Target, oxidized purine nucleoside triphosphate hydrolase: MTISSIVGNKAKKLFTLAFIRRDNQVLLGLKKRGFGVGKWNGFGGKLNPNETLIDAAQRELEEECGLRSDHLAKMGVLYFEFEDNPVLMEVHVFQTSDFTGEVKESEEMKPQWYDLRDVPFSRMWPDDVFWWPYLLEERKFTGYFKYKDQETIVDYVIEETAAL

Starting minibinder, 92 residues: SREVDRLGRELRAIARRLSRRDPRFSGLYYMIEPMLQPVERGLRGRDPAALRIARRHAEVIRTVFRRFAGDPDFRRLLRLIDELQREVARLQ

Structure prediction before any mutation:
């Protein structure tokens, strides 16, 4: 069963998620408020009216951790279904190692560099481990994850793809 | 089951070893642990959906990491997962 057959014509809301890499490290942020508070994640959010996905990803990155990049590479698309919400989250995942600026804490996120060997998966969204190898190897992916709550995946599909 | 318990201990140990070796395997323990925990529950009949989730985890591990099947530690991990799945099927 393919991801496109699972997500079908369901209503979707667009989000971005960006990861910053350098050498053997990744920058993660501790979410300080709102959806997913207390979890470490990349940087992103909802699109503003008339924004492209790239524009939104760049804006959220600067707002949440102070960094800028014109070289965000599209890595994947993830679909999230939460049992109490009929609208899926469609999250476009990016990464880059070409960035400028200095890391700054924001009202939304407390950024911290993690060695790739020490990524805090136990304090991240549970789906991350399933696509992290693709992200690290710069292989494109799509995924679908159904959550019962913020800690429990009840169904999922993850696959490598040639096209995003 | 004694055999399921043995396989669980070996899977956790090899996943930890692989995770120390290479960042690409750093999440592997966190994929193995959610696979193992629901197996005991599902075999006792408390949560039969848990066995389906455990099989899904095993399939995903094979798919995500299949390009590493030449690695001896990873081959051992895959053999242990296969043994676990066979033992679970036998006990159902």

The site centres on a hydrophobic helical patch of the target, formed by Val129, Phe130, Pro133 and Tyr134. Around it lie a loop running from Leu116 to Ser122, a strand bearing Asp155, Tyr156 and Ile158, and a charged edge at Glu137 and Arg139. The binder covers the patch with Met31 from helix 2 and Val64 and Phe65 from helix 3. Its Arg56, His57 and Val60 face the strand, Pro23 and Tyr30 meet the loop, and Arg24 and Arg67 form salt bridges with target Glu137.

All structures and binding effects here come from computation rather than experiment. Each candidate is built on and compared with the parent, the best design up to that point.

The first candidate combines Arg56Leu and His57Phe in helix 3, and predicted affinity decreases. In the parent, Arg56 forms a salt bridge with target Asp155 and a hydrogen bond to the Tyr156 backbone, while His57 lies against target Phe130 and hydrogen-bonds to Tyr156. The pose shifts, leaving the leucine grazing Phe130 and the phenylalanine without a lasting partner. Losing the polar bonds to the strand is a likely cause.

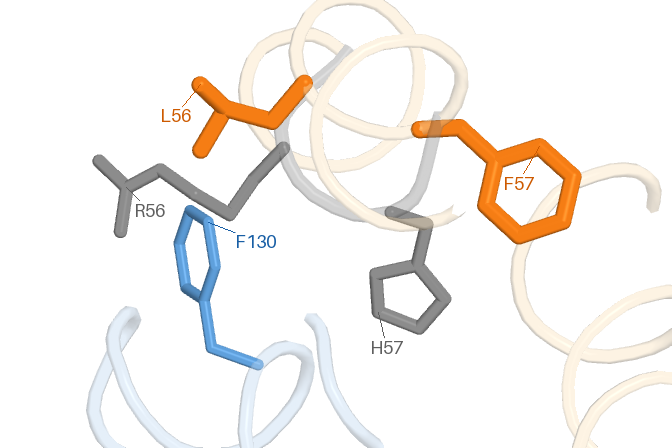
Arg56Leu and His57Phe near target Phe130, with the old binder laid onto the new pose; old side chains are gray, new ones orange and target residues blue. Here and below, any dashes link polar atoms that lie close in one sampled model; the text follows the consensus of the predictions, so the two can differ.

With Met31Pro and Glu59Arg, predicted affinity decreases sharply. Met31 rests on target Val129 and Phe130 in the parent, whereas Glu59 has no stable contact. The candidate cannot be placed reliably on the target. Proline may distort helix 2, but its effect cannot be separated from the charge reversal in helix 3.

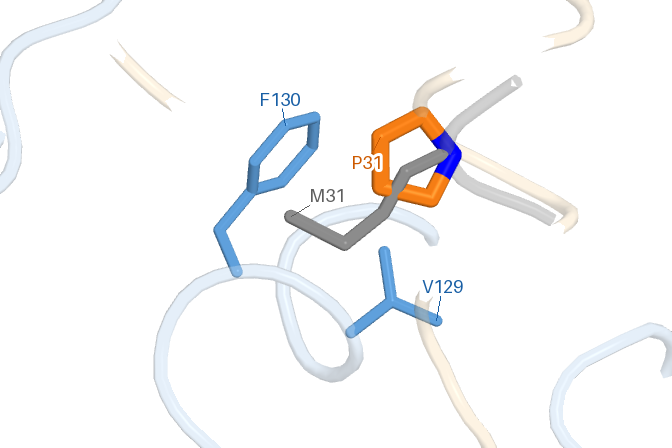
Met31Pro beside target Val129 and Phe130.

Pairing Ser26Leu with Phe65Val brings a large decrease in predicted affinity. The parent's loop serine sits just within reach of target Leu116, Arg117, Phe121 and Trp132, and its Phe65 covers target Pro133. No dependable binding arrangement emerges. Leucine could crowd the first site, valine could underfill the second, or both.

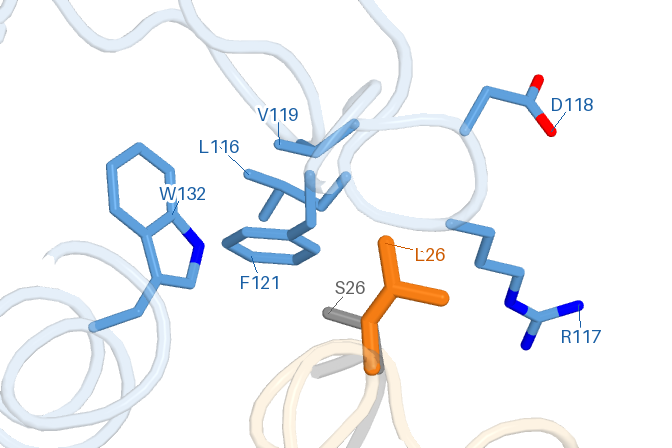
Ser26Leu among target Leu116, Arg117, Phe121, Trp132 and neighbours.

Met31Ile leaves predicted affinity essentially unchanged. Isoleucine meets target Val129 and Phe130 as methionine does, suggesting that either aliphatic side chain suits this nonpolar surface. Binder Arg56 stops packing against target Tyr156, and the substitution is not carried forward.

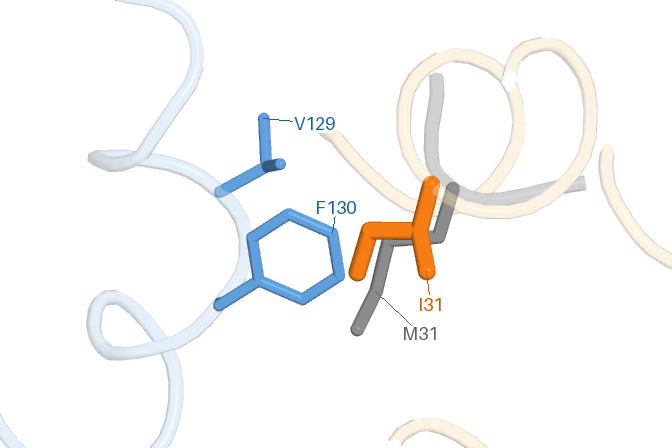
Met31Ile with target Val129 and Phe130.

A candidate with Pro23Glu and Met31Tyr shows a steep decrease in predicted affinity. The parent's Pro23 lies against target Leu116 and Arg117, and its Met31 against the central patch. The new pose is too uncertain to assign contacts. Glutamate may loosen a loop that proline stiffens, and a rigid tyrosine ring may not fit where methionine and isoleucine do.

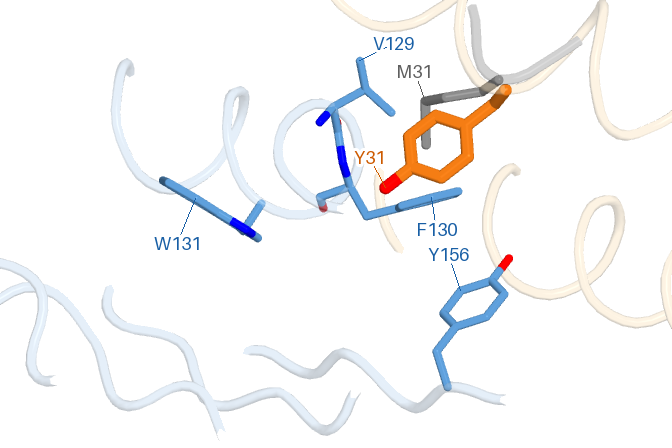
Met31Tyr laid onto the parent's pose, with target Val129, Phe130, Trp131 and Tyr156.

Tyr30Lys and Phe68Tyr together decrease predicted affinity. Lys30 keeps the tyrosine's contact with target Ser122 but gives up Phe121, while loop position 68 trades packing against target Glu137 for a hydrogen bond to it. Binder Arg56 also loses its bond to the target Tyr156 backbone, and Phe65 leaves target Pro133. The new bond apparently does not repay these losses.

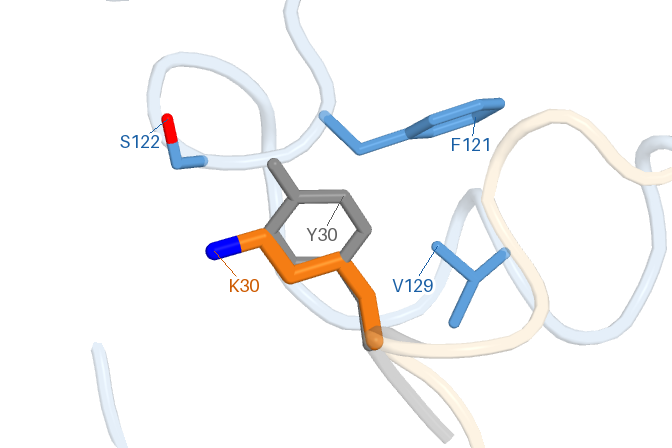
Tyr30Lys next to target Phe121, Ser122 and Val129.

For Gly27Arg alone, predicted affinity decreases greatly. This loop glycine only brushes target Phe121 and Val129, and with arginine the binder has no well-defined placement. Glycine may be needed because space is tight, or because the loop requires its backbone freedom. A position with little contact is not necessarily free to change.

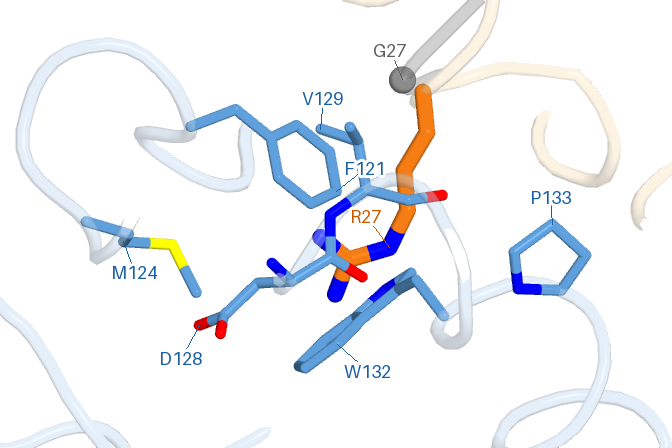
Gly27Arg laid onto the parent's pose, with target Phe121, Val129, Trp132 and nearby residues.

Val60Thr, in helix 3, increases predicted affinity. Valine packs against target Phe130, Tyr156 and Ile158. Threonine lets go of Ile158 but stays against both rings and adds a hydrogen bond to Tyr156. The benefit plausibly comes from supplying a hydroxyl with almost no change in shape. Binder Arg66 also gains a salt bridge with target Glu160, although it approaches the like-charged Arg139. This candidate becomes the parent.

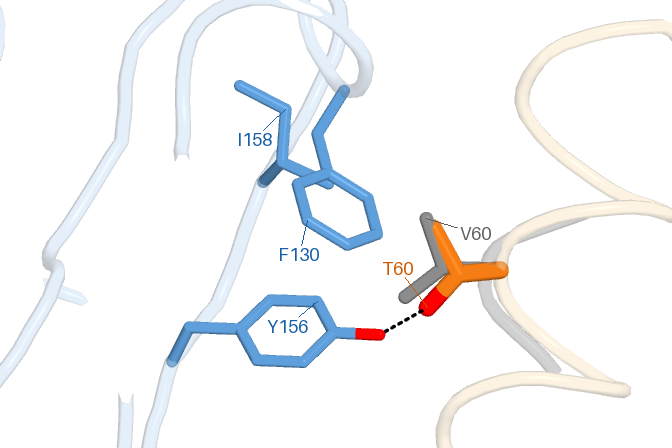
Val60Thr with target Phe130, Tyr156 and Ile158.

When Pro23Trp and Thr60Met are made together, predicted affinity decreases markedly. Trp23 keeps target Leu116 but exchanges Arg117 for Leu136, and binder Arg24 loses its salt bridge with target Glu137. Met60 reaches target Ile158 but lacks the hydrogen bond to Tyr156. The extra hydrophobic bulk seems a poor replacement for those polar links.

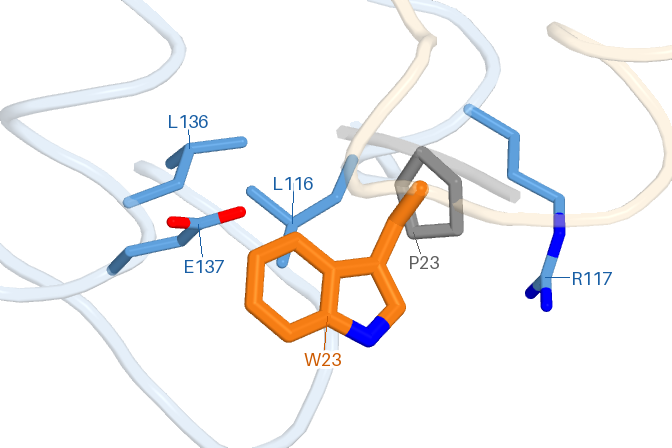
Pro23Trp with target Leu116, Arg117, Leu136 and Glu137.

Arg20Trp with Pro23Glu produces a large decrease in predicted affinity. Position 20 in helix 1, previously without a steady partner, gains a backbone hydrogen bond to target Arg117, and Glu23 retains proline's contacts with target Leu116 and Arg117. These local contacts do not explain the result. Farther away, binder Thr60 loses its hydrogen bond to target Tyr156 and Arg56 its packing there, which may contribute.

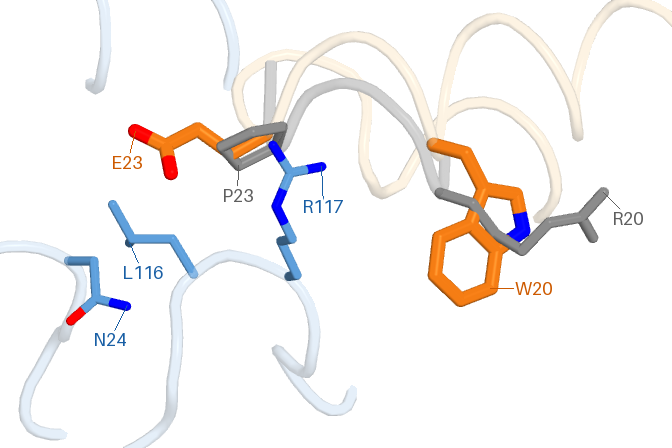
Arg20Trp and Pro23Glu near target Asn24, Leu116 and Arg117.

The next candidate carries Thr60Val and Val64Ile, and its predicted affinity decreases. Ile64 adds target Phe130 to the Pro133 and Tyr134 contacts that valine makes. Restoring Val60 removes the hydrogen bond to target Tyr156, and the salt bridge from binder Arg66 to target Glu160 also disappears. The reversion could account for the decrease, so isoleucine's own effect is unclear.

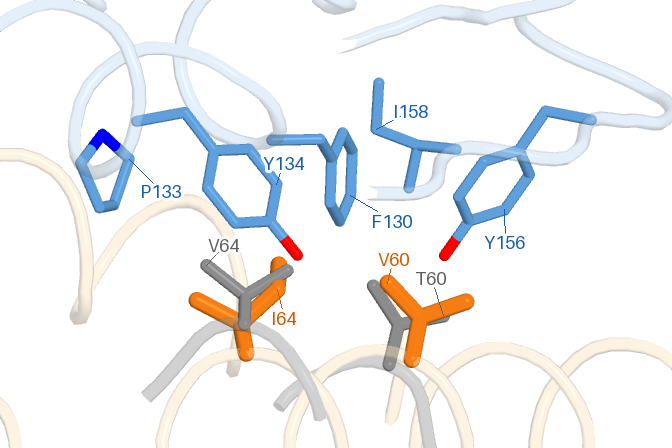
Thr60Val and Val64Ile with target Phe130, Pro133, Tyr134, Tyr156 and Ile158.

Tyr30Gln decreases predicted affinity substantially. Glutamine still touches target Phe121 but loses Ser122, the reverse of what lysine does. The broad tyrosine ring spans both, which probably explains why it suits this stretch of the target's loop.

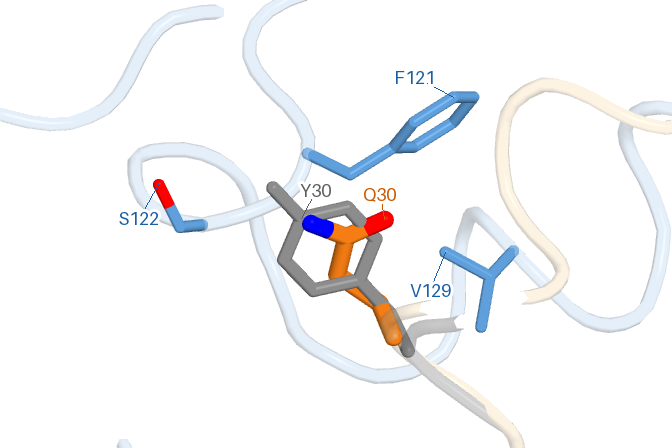
Tyr30Gln beside target Phe121, Ser122 and Val129.

With Thr60Tyr, predicted affinity decreases steeply. Tyrosine contacts target Phe130, Tyr156 and Ile158, and hydrogen-bonds to the Phe130 backbone instead of Tyr156. Meanwhile, binder Val64 loses target Pro133 and Tyr134, and Arg56 no longer packs against target Tyr156. The large ring appears to prop helix 3 away from the surface.

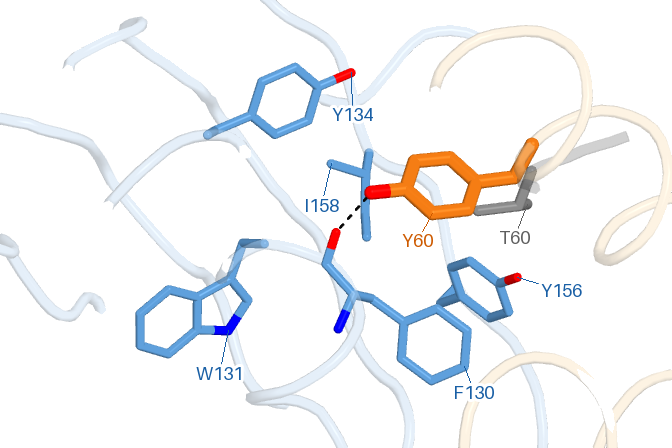
Thr60Tyr among target Phe130, Trp131, Tyr134, Tyr156 and Ile158.

Thr60Phe also causes a large decrease in predicted affinity. Phenylalanine meets target Phe130, Tyr156 and Ile158 without threonine's hydrogen bond, and binder Arg56 and Val64 lose the same packing as they do with tyrosine. The shared pattern points to ring size, rather than tyrosine's hydroxyl, as the problem.

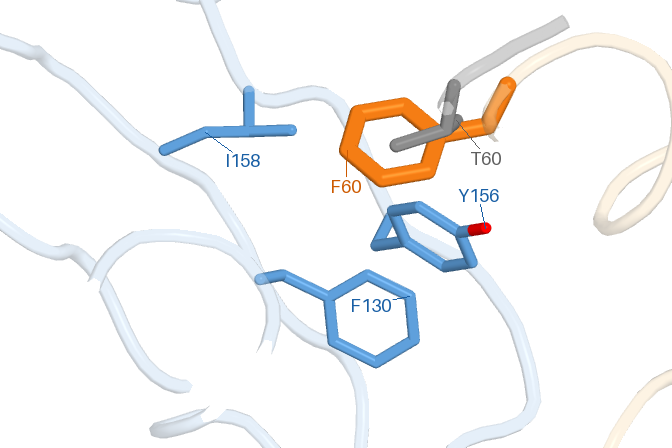
Thr60Phe with target Phe130, Tyr156 and Ile158.

Phe65Ile, at the end of helix 3, decreases predicted affinity. The shorter side chain fails to maintain phenylalanine's contact with target Pro133. Binder Phe25 picks up that proline, among other gains, but His57 loses target Phe130 and Thr60 loses its hydrogen bond to target Tyr156. The ring at 65 may therefore help seat the rest of the helix.

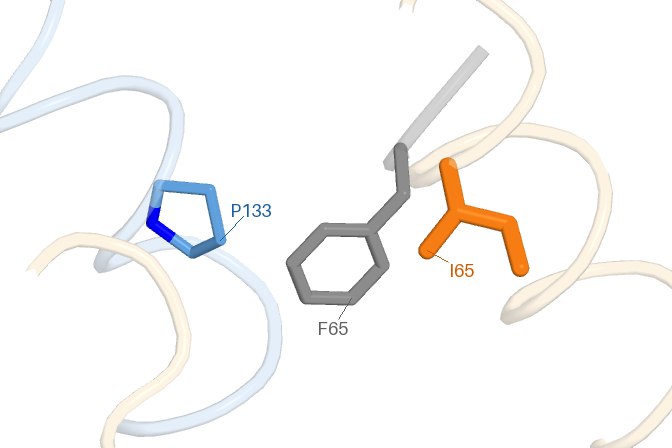
Phe65Ile near target Pro133.

Combining Pro34Ser and Val64Ala increases predicted affinity. In helix 2, Pro34 has no consistent contact, while serine lightly touches target Phe130. Ala64 preserves valine's packing against target Pro133 and Tyr134 and adds a backbone hydrogen bond to Arg139. Elsewhere, binder Arg20 gains a backbone hydrogen bond to target Arg117, Pro23 reaches target Asn24 and Ser26 settles against target Leu116, although binder Arg24 loses its salt bridge with target Glu137. Removing proline may relax helix 2, and alanine may let helix 3 sit closer, but neither is tested alone. Both substitutions are kept.

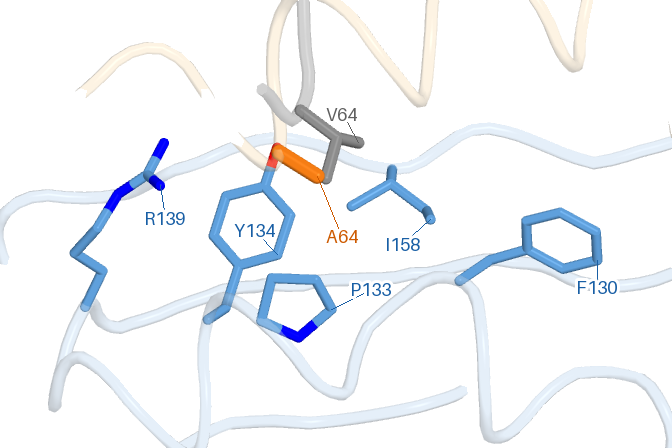
Val64Ala with target Phe130, Pro133, Tyr134, Arg139 and Ile158.

The best design overall carries Pro34Ser, Thr60 in place of Val60, and Val64Ala. Its predicted affinity is far higher than that of the starting design, and its interface is modelled with confidence.

Final design: SREVDRLGRELRAIARRLSRRDPRFSGLYYMIESMLQPVERGLRGRDPAALRIARRHAETIRTAFRRFAGDPDFRRLLRLIDELQREVARLQ

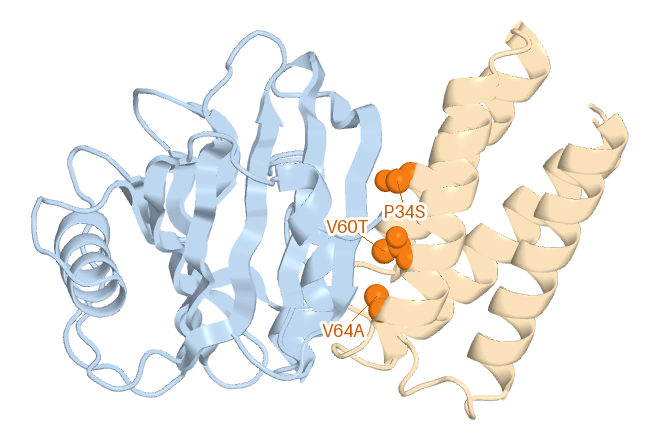
The whole final complex, with the target pale blue, the binder pale orange and the side chains that differ from the start as orange spheres.

The predictions favor a binder whose helix 3 offers polar groups to the target's strand and compact side chains to the hydrophobic patch. Binder Arg56 pairs with target Asp155, and Arg56, His57 and Thr60 all hydrogen-bond to target Tyr156. Position 60 does best with a small, hydroxyl-bearing side chain. Alanine at 64 is favored together with serine at 34, and Phe65 supplies a ring over target Pro133. At the edge, binder Arg66 and Arg67 complement target Glu160 and Glu137, though neither arginine is varied.

Across the rest of the interface, the predictions favor tyrosine at binder position 30 against target Phe121 and Ser122, methionine or isoleucine at 31 against target Val129 and Phe130, and glycine at 27. Binder Pro23 and Ser26 are worth retaining, although the evidence for them, as for Arg56 and His57, comes only from paired substitutions. The changes to avoid are aromatic bulk at 60, arginine at 27, loss of the rings at 30 and 65, and nonpolar replacements for the side chains that bond to the target's strand.